A tyrosine surrounded by lysines and arginines marks this site on the eukaryotic large ribosomal subunit protein eL22z. It sits on a positively charged helix bordered by loops and strands. The starting design is a 64-residue minibinder that meets the site with two helices and the long, acidic loop between them.

Target sequence: MSRGGAAVAKGKKKGVSFTIDCSKPVDDKIMEIASLEKFLQERIKVGGKAGALGDSVTITREKSKITVTADGQFSKRYLKYLTKKYLKKHNVRDWLRVIAANKDRNLYELRYFNIAENEGEEED

Starting binder: SKKKSLLEDMLDYLDLEDEDDDDDDEDADKGIGGEFFRELRKLRRRYSKKETKRILREALKKEQ

Backbone model:
């Protein structure tokens, strides 16, 4: 809202942002941050159509974090779901969980469930 | 089909839920992603997670 600085006191034009911290799996080299970024760009549906984000949703990348910014309302739960779907597609879902950092925040983290004891949690 | 895709998303969501996951998204039924959860919430009012998965699988068979 750079052009309307002081006029945006109400926050109606203020988008919402949610961040996914992928530092752990990216540092361990079992996940590439660009791969998740691309997956979200292709799978987030706006107006029922996937892959056409336009100005409604912006996905940015900072180191090992992905930030999804929407011009209006966006379901945080939807982002969590898509992230889990990504982890499943890339065969790392059994090891990684998408955890909300302090329930009331706009941050998710990818964490290992229990490295030494998770081998049999979801077998298939 | 759009209906098939919606049913698949709802089923995949239920398959991917963690136990005791945070569900405090007040805007879950609104905005981007909202229709998906609105439809799922209608089912969850009447049916358990297991029953909802069964209903969704049957609906998918009928959609082709």
């Amino acid at each position: 809202m750079s052009r309307g600085g002081a006029a945006v006191a109400k926050g109606k034009k203020k988008g919402v942002s949610f961040t996914i911290d992928c530092s752990k799996p990216v540092d361990d080299k079992i996940m590439e941050i660009a791969s998740l970024e691309k997956f979200l760009q292709e799978r987030i549906k706006v107006g029922g159509k996937a892959g056409a984000l336009g100005d409604s949703v912006t996905i940015t990348r900072e180191k090992s974090k992905i930030t999804v910014t929407a011009d209006g309302q966006f379901s945080k739960r939807y982002l969590k779901y898509l992230t889990k779907k990504y982890l499943k597609k890339h065969n790392v879902r059994d090891w990684l969980r998408v955890i909300a950092a302090n329930k009331d925040r706009n941050l998710y983290e990818l964490r290992y469930f229990n490295i030494a004891e998770n081998e049999g949690e979801e077998e298939d | 089909s759009k209906k098939k895709s919606l049913l698949e998303d709802m089923l995949d969501y239920l398959d991917l839920e963690d136990e005791d996951d945070d569900d405090d998204d007040e805007d879950a039924d609104k905005g981007i992603g909202g229709e998906f959860f609105r439809e799922l919430r209608k089912l969850r009012r009447r049916y358990s997670k297991k029953e909802t998965k069964r209903i969704l699988r049957e609906a998918l068979k009928k959609e082709q």

Every structure here is computed, and every effect on binding comes from a calculation rather than a measurement. Each variant is made from, and compared with, the best binder so far, called the working design. Replacements are always in the binder.

Q: What does Ser5→Glu do in the binder's first helix?

A: Predicted affinity is essentially unchanged. Ser5 forms a hydrogen bond with the target's Lys45, and glutamate turns this into a salt bridge. The charges are complementary, but an exposed ion pair may gain little over the bond it replaces. The starting binder remains the working design.

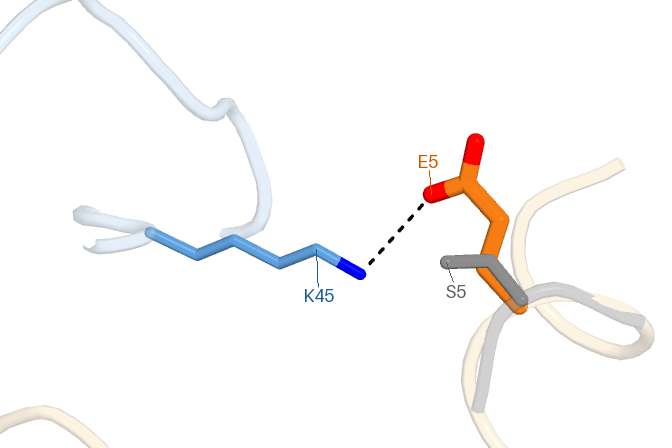
Ser5→Glu beside Lys45, with the old side chain gray, the new one orange and the target's residues blue. Here and below, any dashes link polar atoms that lie close in one sampled model; some don't hold up in repeat predictions, and the text doesn't count them.

Q: How does Ser5→Glu/Asp23→Glu/Phe37→Gln fare, spanning both helices and the loop?

A: Predicted affinity increases. Glu5 again pairs with the target's Lys45. Asp23 only grazed the target's Arg77, and Glu23 has no lasting partner. In the second helix, Phe37 lay against the target's Arg77 and Tyr78, whereas Gln37 keeps Arg77 and hydrogen-bonds to Ser75. The binder's Ala28 also gains backbone hydrogen bonds with the target's Lys76 and Arg77.

Since Glu5 alone was neutral, the other replacements probably matter, but their shares cannot be separated. All three enter the working design.

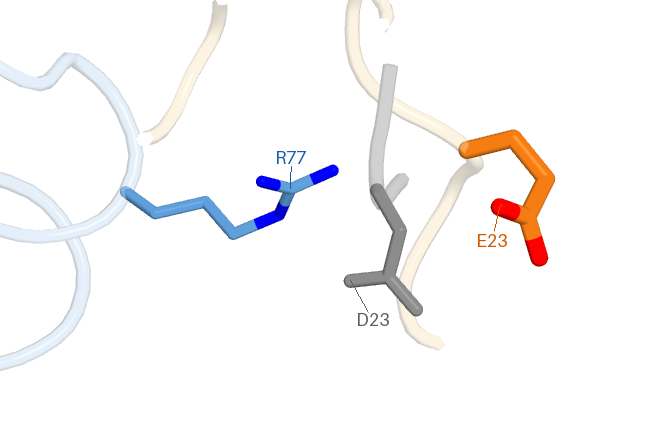
Asp23→Glu, shown with the target's Arg77.

Q: What follows from Lys2→Phe, near the binder's amino terminus?

A: The modelled interaction stays about as strong. Neither side chain makes a persistent contact with the target, so the aromatic ring has no evident job. Lys2 stays.

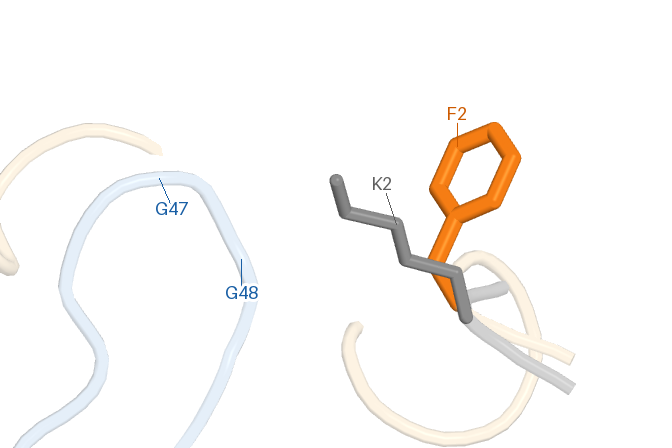
Lys2→Phe, shown with the target's Gly47 and Gly48.

Q: And Lys30→Met, in the loop?

A: The prediction comes out level. Both residues hydrogen-bond backbone to backbone with the target's Ser75, a contact that does not require a particular side chain. Removing the positive charge brings no clear benefit, and Lys30 is retained.

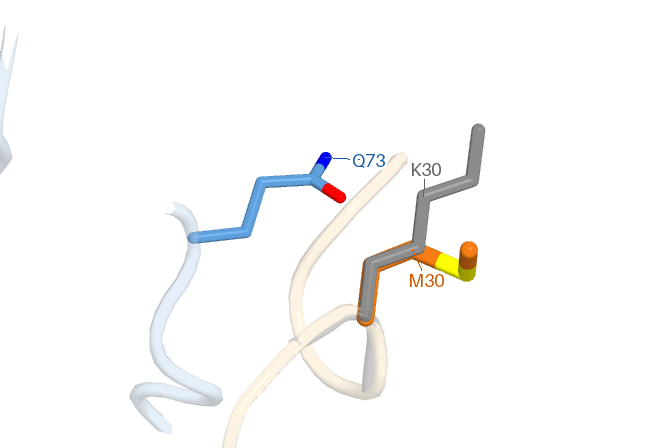
Lys30→Met, shown with the target's Gln73.

Q: What happens with Ile32→Glu, late in the loop?

A: Predicted affinity decreases. Ile32 rests against the target's Val46 and Phe74 while its backbone bonds to Gln73 and Ser75. Glutamate keeps these contacts and adds a hydrogen bond to the backbone of the target's Gly47. That probably fails to repay the cost of taking a charge out of water and placing it among hydrophobic groups. Ile32 stays.

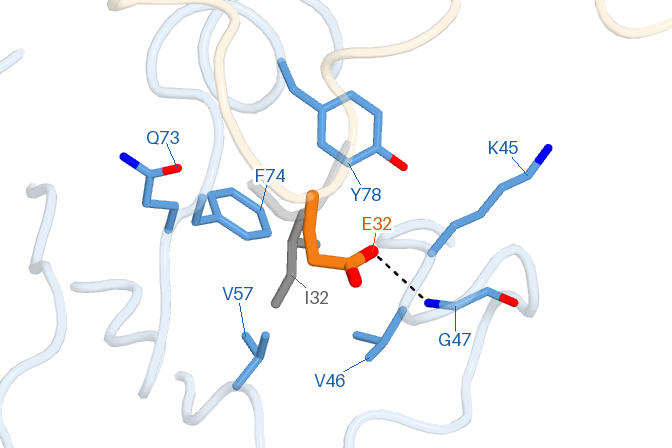
Ile32→Glu among target residues including Val46, Gly47 and Phe74.

Q: How does Lys2→Ala/Phe36→Tyr/Gln37→Phe compare with the working design?

A: It comes out behind in the prediction. Position 2 remains out of contact. Phe36 touched both Tyr78 and Tyr81 of the target, but Tyr36 reaches only Tyr78. Phe37 gains contact with Tyr78 while giving up glutamine's hydrogen bond to Ser75. Either change in the second helix could be responsible, and none of the three is kept.

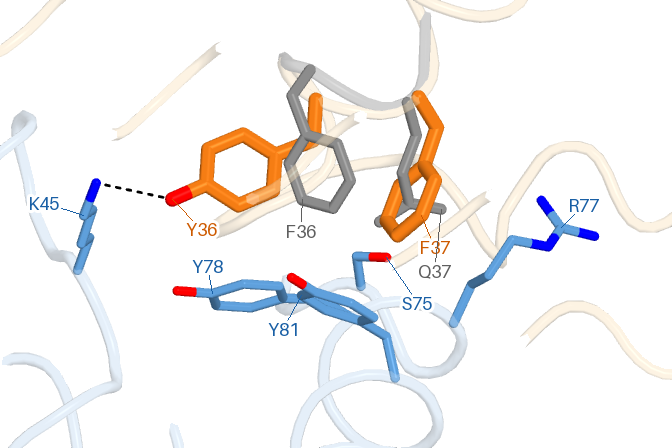
Gln37→Phe and Phe36→Tyr, shown with the target's Ser75, Arg77, Tyr78 and Tyr81.

Q: What is the effect of Leu16→Asp, at the end of the first helix?

A: Predicted affinity is much lower. Leu16 nestles among the target's Tyr81, Lys84, Lys85 and Lys88, and its backbone hydrogen-bonds to Lys84 and Arg93. Aspartate merely brushes Lys84 and Lys88. An acid might seem suited to lysines, but their long hydrocarbon stems and the tyrosine ring apparently form a cradle that a short, charged side chain cannot fill. Leu16 stays.

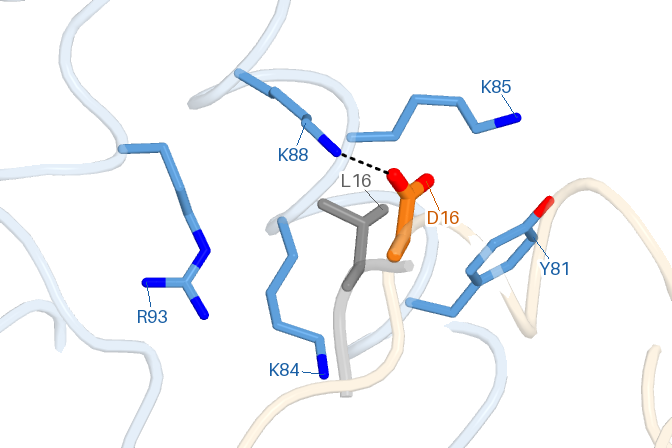
Leu16→Asp amid the target's Tyr81, Lys84, Lys85, Lys88 and Arg93.

Q: What does Gly31→Asn do in the loop?

A: The binder is far less likely to bind, by the model. Gly31 skims the target's Gln73, Phe74 and Ser75, and asparagine makes only faint contact with the last two. Farther off, the binder's Asp18 loses salt bridges to the target's Lys84 and Arg97, and Asp25 loses one to Arg105. Glycine may allow a backbone shape or close approach on which the loop depends. It is retained.

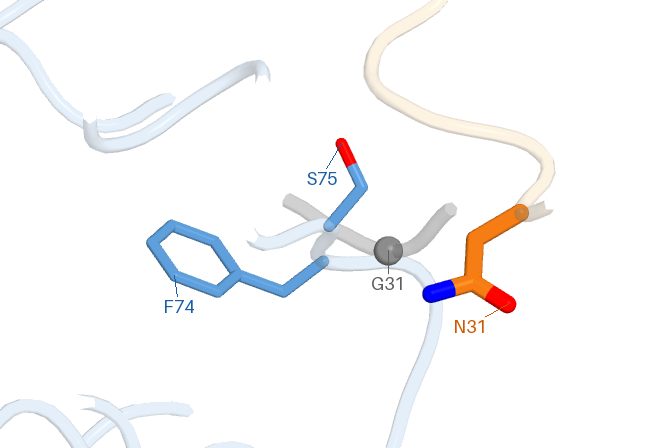
Gly31→Asn by the target's Phe74 and Ser75, with the old binder laid onto the new pose.

Q: Where does Asp12→Glu/Asp18→Ser/Gln37→Leu land?

A: Predicted affinity is about the same. Glu12 preserves aspartate's contact with the target's Tyr81 and its salt bridge to Lys85, and also leans on that lysine. Ser18 forfeits the salt bridges to the target's Lys84, Arg93 and Arg97. Leu37 stays against Arg77 and trades the Ser75 hydrogen bond for contact with Tyr78. Gains and losses may cancel, so this does not show that Asp18 is dispensable. The working design is unchanged.

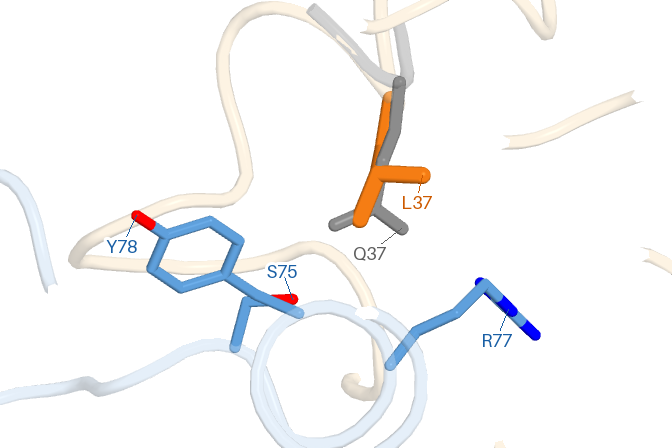
Gln37→Leu, shown with the target's Ser75, Arg77 and Tyr78.

Q: What about Gln37→Ile on its own?

A: The modelled interaction gets stronger. Isoleucine gives up the hydrogen bond to the target's Ser75 but lies against both Arg77 and Tyr78. A compact hydrophobic group plausibly suits the arginine's stem and the tyrosine's ring. The binder's Asp29 also gains a salt bridge to Arg77, while its Ala28 and Arg41 settle against the target's Lys76 and Arg77, respectively. Ile37 joins the working design.

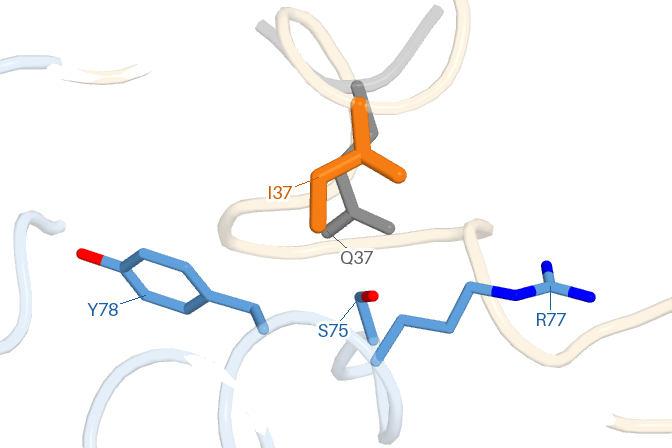
Gln37→Ile, shown with the target's Ser75, Arg77 and Tyr78.

Q: What does Ile37→Phe, restoring the starting residue, do?

A: Predicted affinity decreases sharply. Both side chains touch the target's Arg77 and Tyr78, so the local partners do not explain the difference. However, the binder's Glu23, which in the working design touches the target's Lys76 and hydrogen-bonds to Arg77 and Tyr108, loses those interactions. The larger ring may disturb how the loop lies around Arg77. Ile37 stays.

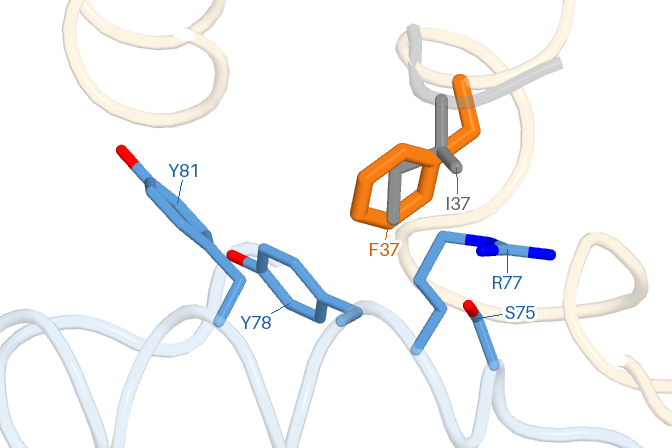
Ile37→Phe, shown with the target's Ser75, Arg77, Tyr78 and Tyr81.

Q: How does Gly34→Ala fare, early in the second helix?

A: Predicted affinity is lower. Glycine and alanine each make only glancing contact with the target's Ser75, but the binder's Glu23 and Ala28 lose their hold on the target's Lys76. Although alanine usually favors a helix, even a methyl group may shift the neighboring loop here. Gly34 stays.

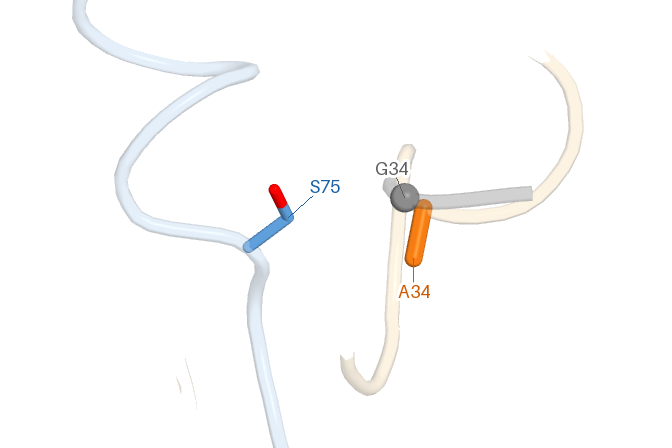
Gly34→Ala beside the target's Ser75.

Q: What comes of Gly31→Phe?

A: The variant falls far behind in the prediction. The ring presses against the target's Gln73, Phe74 and Ser75, which glycine only skimmed. Meanwhile, the binder's Asp20 and Glu23 lose salt bridges to the target's Arg97 and Lys80, respectively. Polar and aromatic replacements have now both cost loop contacts elsewhere, suggesting that glycine's small size or flexibility is what counts. Gly31 stays.

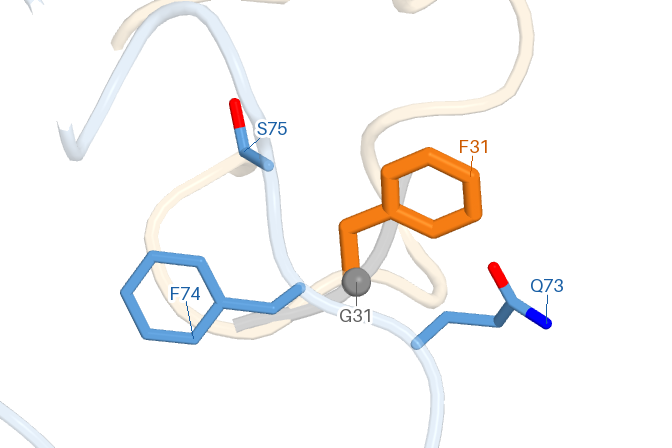
Gly31→Phe, shown with the target's Gln73, Phe74 and Ser75.

Q: What is the result of Tyr13→Arg, in the first helix?

A: The modelled interaction gets weaker. Arginine still lies against the target's Tyr81, as tyrosine did, but brings a positive charge close to the target's Arg77. The binder's Asp9 also loses its hydrogen bond to Tyr81 and its salt bridge to Lys85. Repulsion is a likely cause, perhaps along with a poorer fit than the ring provided. Tyr13 stays.

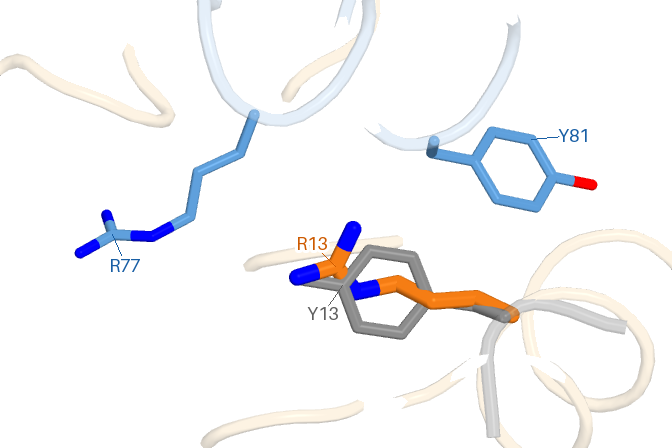
Tyr13→Arg, shown with the target's Arg77 and Tyr81.

Q: What does Ile32→Met do?

A: The binder is less likely to bind, by the model. Methionine preserves the backbone bonds and the contacts with the target's Val46 and Phe74, and even reaches Val57. Yet the binder's Glu23 loses interactions with the target's Lys76, Arg77 and Tyr108. Glutamate and methionine are both flexible and lack isoleucine's branch near the backbone, so shape may matter here as well as hydrophobicity. Ile32 stays.

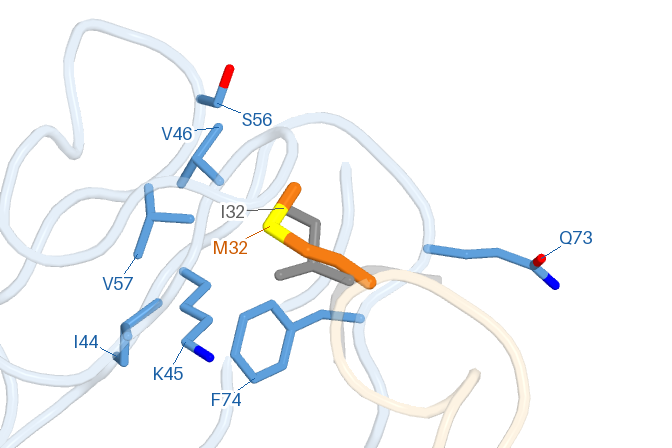
Ile32→Met among target residues including Val46, Val57 and Phe74.

Q: How does Leu16→Tyr compare?

A: Predicted affinity hardly moves. Tyrosine contacts the target's Tyr81, Lys84, Lys85 and Lys88, just as leucine does, though the backbone bond to Arg93 goes. The binder's Asp12 gains a hydrogen bond to Tyr81, while Glu5 and Asp9 lose some polar contacts. The cradle seems to accept a ring as readily as leucine. With no gain, Leu16 is kept.

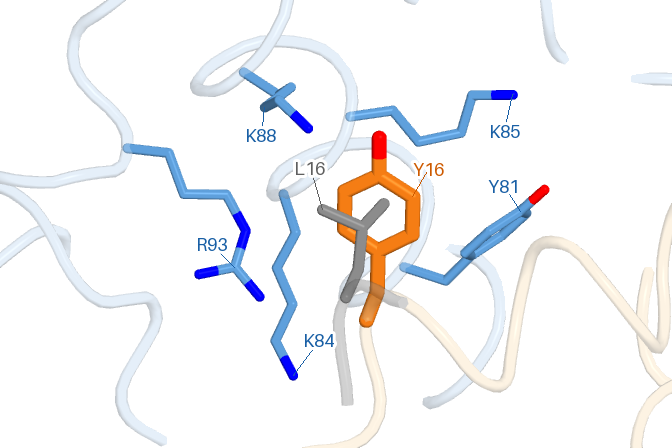
Leu16→Tyr amid the target's Tyr81, Lys84, Lys85, Lys88 and Arg93.

Q: And Leu16→Lys?

A: Predicted affinity decreases. Lysine still lies along the target's Tyr81, Lys85 and Lys88, but no longer nestles against Lys84, and the backbone bond to Arg93 is lost. Its stem probably supplies some of the nonpolar surface that aspartate lacked, which would explain the smaller setback, while its charge is ill suited to a cluster of lysines. Leu16 stays.

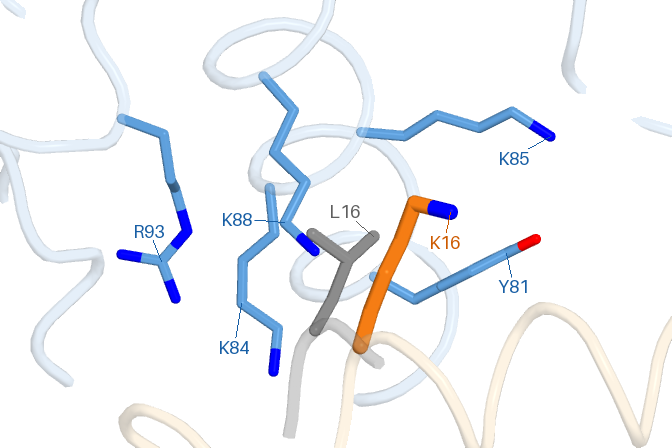
Leu16→Lys amid the target's Tyr81, Lys84, Lys85, Lys88 and Arg93.

Q: What happens with Ala28→Glu, in the loop?

A: It comes out behind in the prediction. Ala28 sits against the target's Lys76 and Arg77, with backbone hydrogen bonds to both and to Ser75. Glutamate loses the bond to Arg77 and forms no salt bridge with either basic neighbor. The binder's Glu23 loses contacts with the same pair. A small residue probably lets the backbone lie closer, and Ala28 stays.

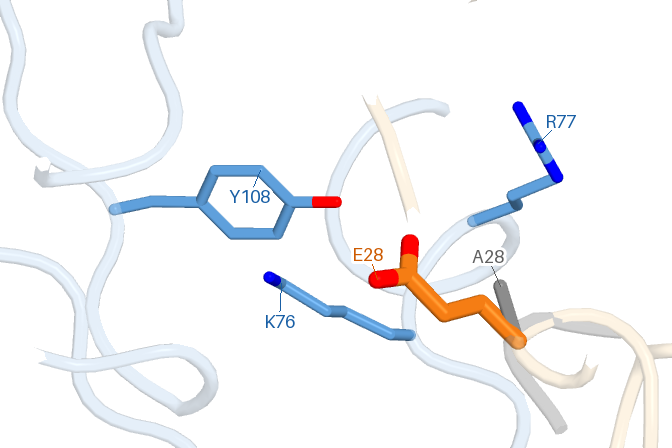
Ala28→Glu, shown with the target's Lys76, Arg77 and Tyr108.

The best design overall carries Ser5→Glu/Asp23→Glu/Phe37→Ile. Its predicted affinity is much higher than that of the starting binder, and its interface is modelled with confidence.

Final binder: SKKKELLEDMLDYLDLEDEDDDEDDEDADKGIGGEFIRELRKLRRRYSKKETKRILREALKKEQ

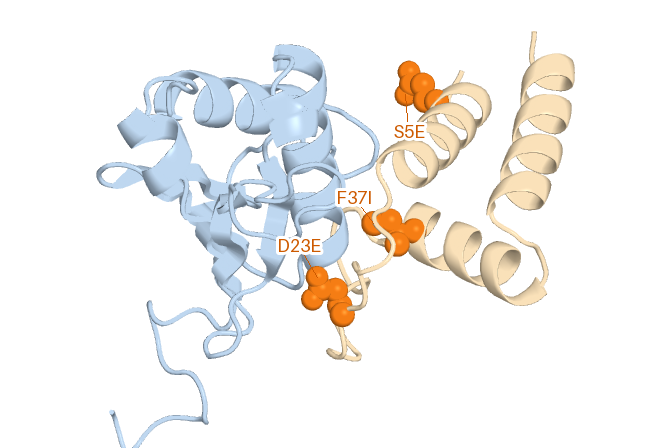
The whole final complex, with the target pale blue, the binder pale orange and the side chains that differ from the start as orange spheres.

The predictions favor a binder that covers the target's tyrosines and the stems of its basic residues with well-fitted nonpolar groups. Binder position 16 needs a substantial uncharged side chain, leucine or tyrosine, in the cradle beside the target's Tyr81. Isoleucine is favored at position 32, against Val46 and Phe74, and at position 37, against Arg77 and Tyr78. The binder's Tyr13 and Phe36 complete the cover over Tyr81, though Phe36 was never varied alone.

Around these, the model places the binder's acids opposite the target's positive charges: Glu5 and Asp9 at Lys45, Asp9 and Asp12 at Lys85, and the loop's acids at Lys76, Arg77, Lys80, Lys84, Arg93 and Arg97. Their individual worth is largely untested. The loop also bonds through its backbone to the target's stretch from Gln73 to Arg77, and the predictions favor keeping the binder's Ala28, Gly31 and Gly34 small. They argue against enlarging those residues, putting a charge at position 16, a positive charge at 13, glutamate or methionine at 32, or phenylalanine at 37.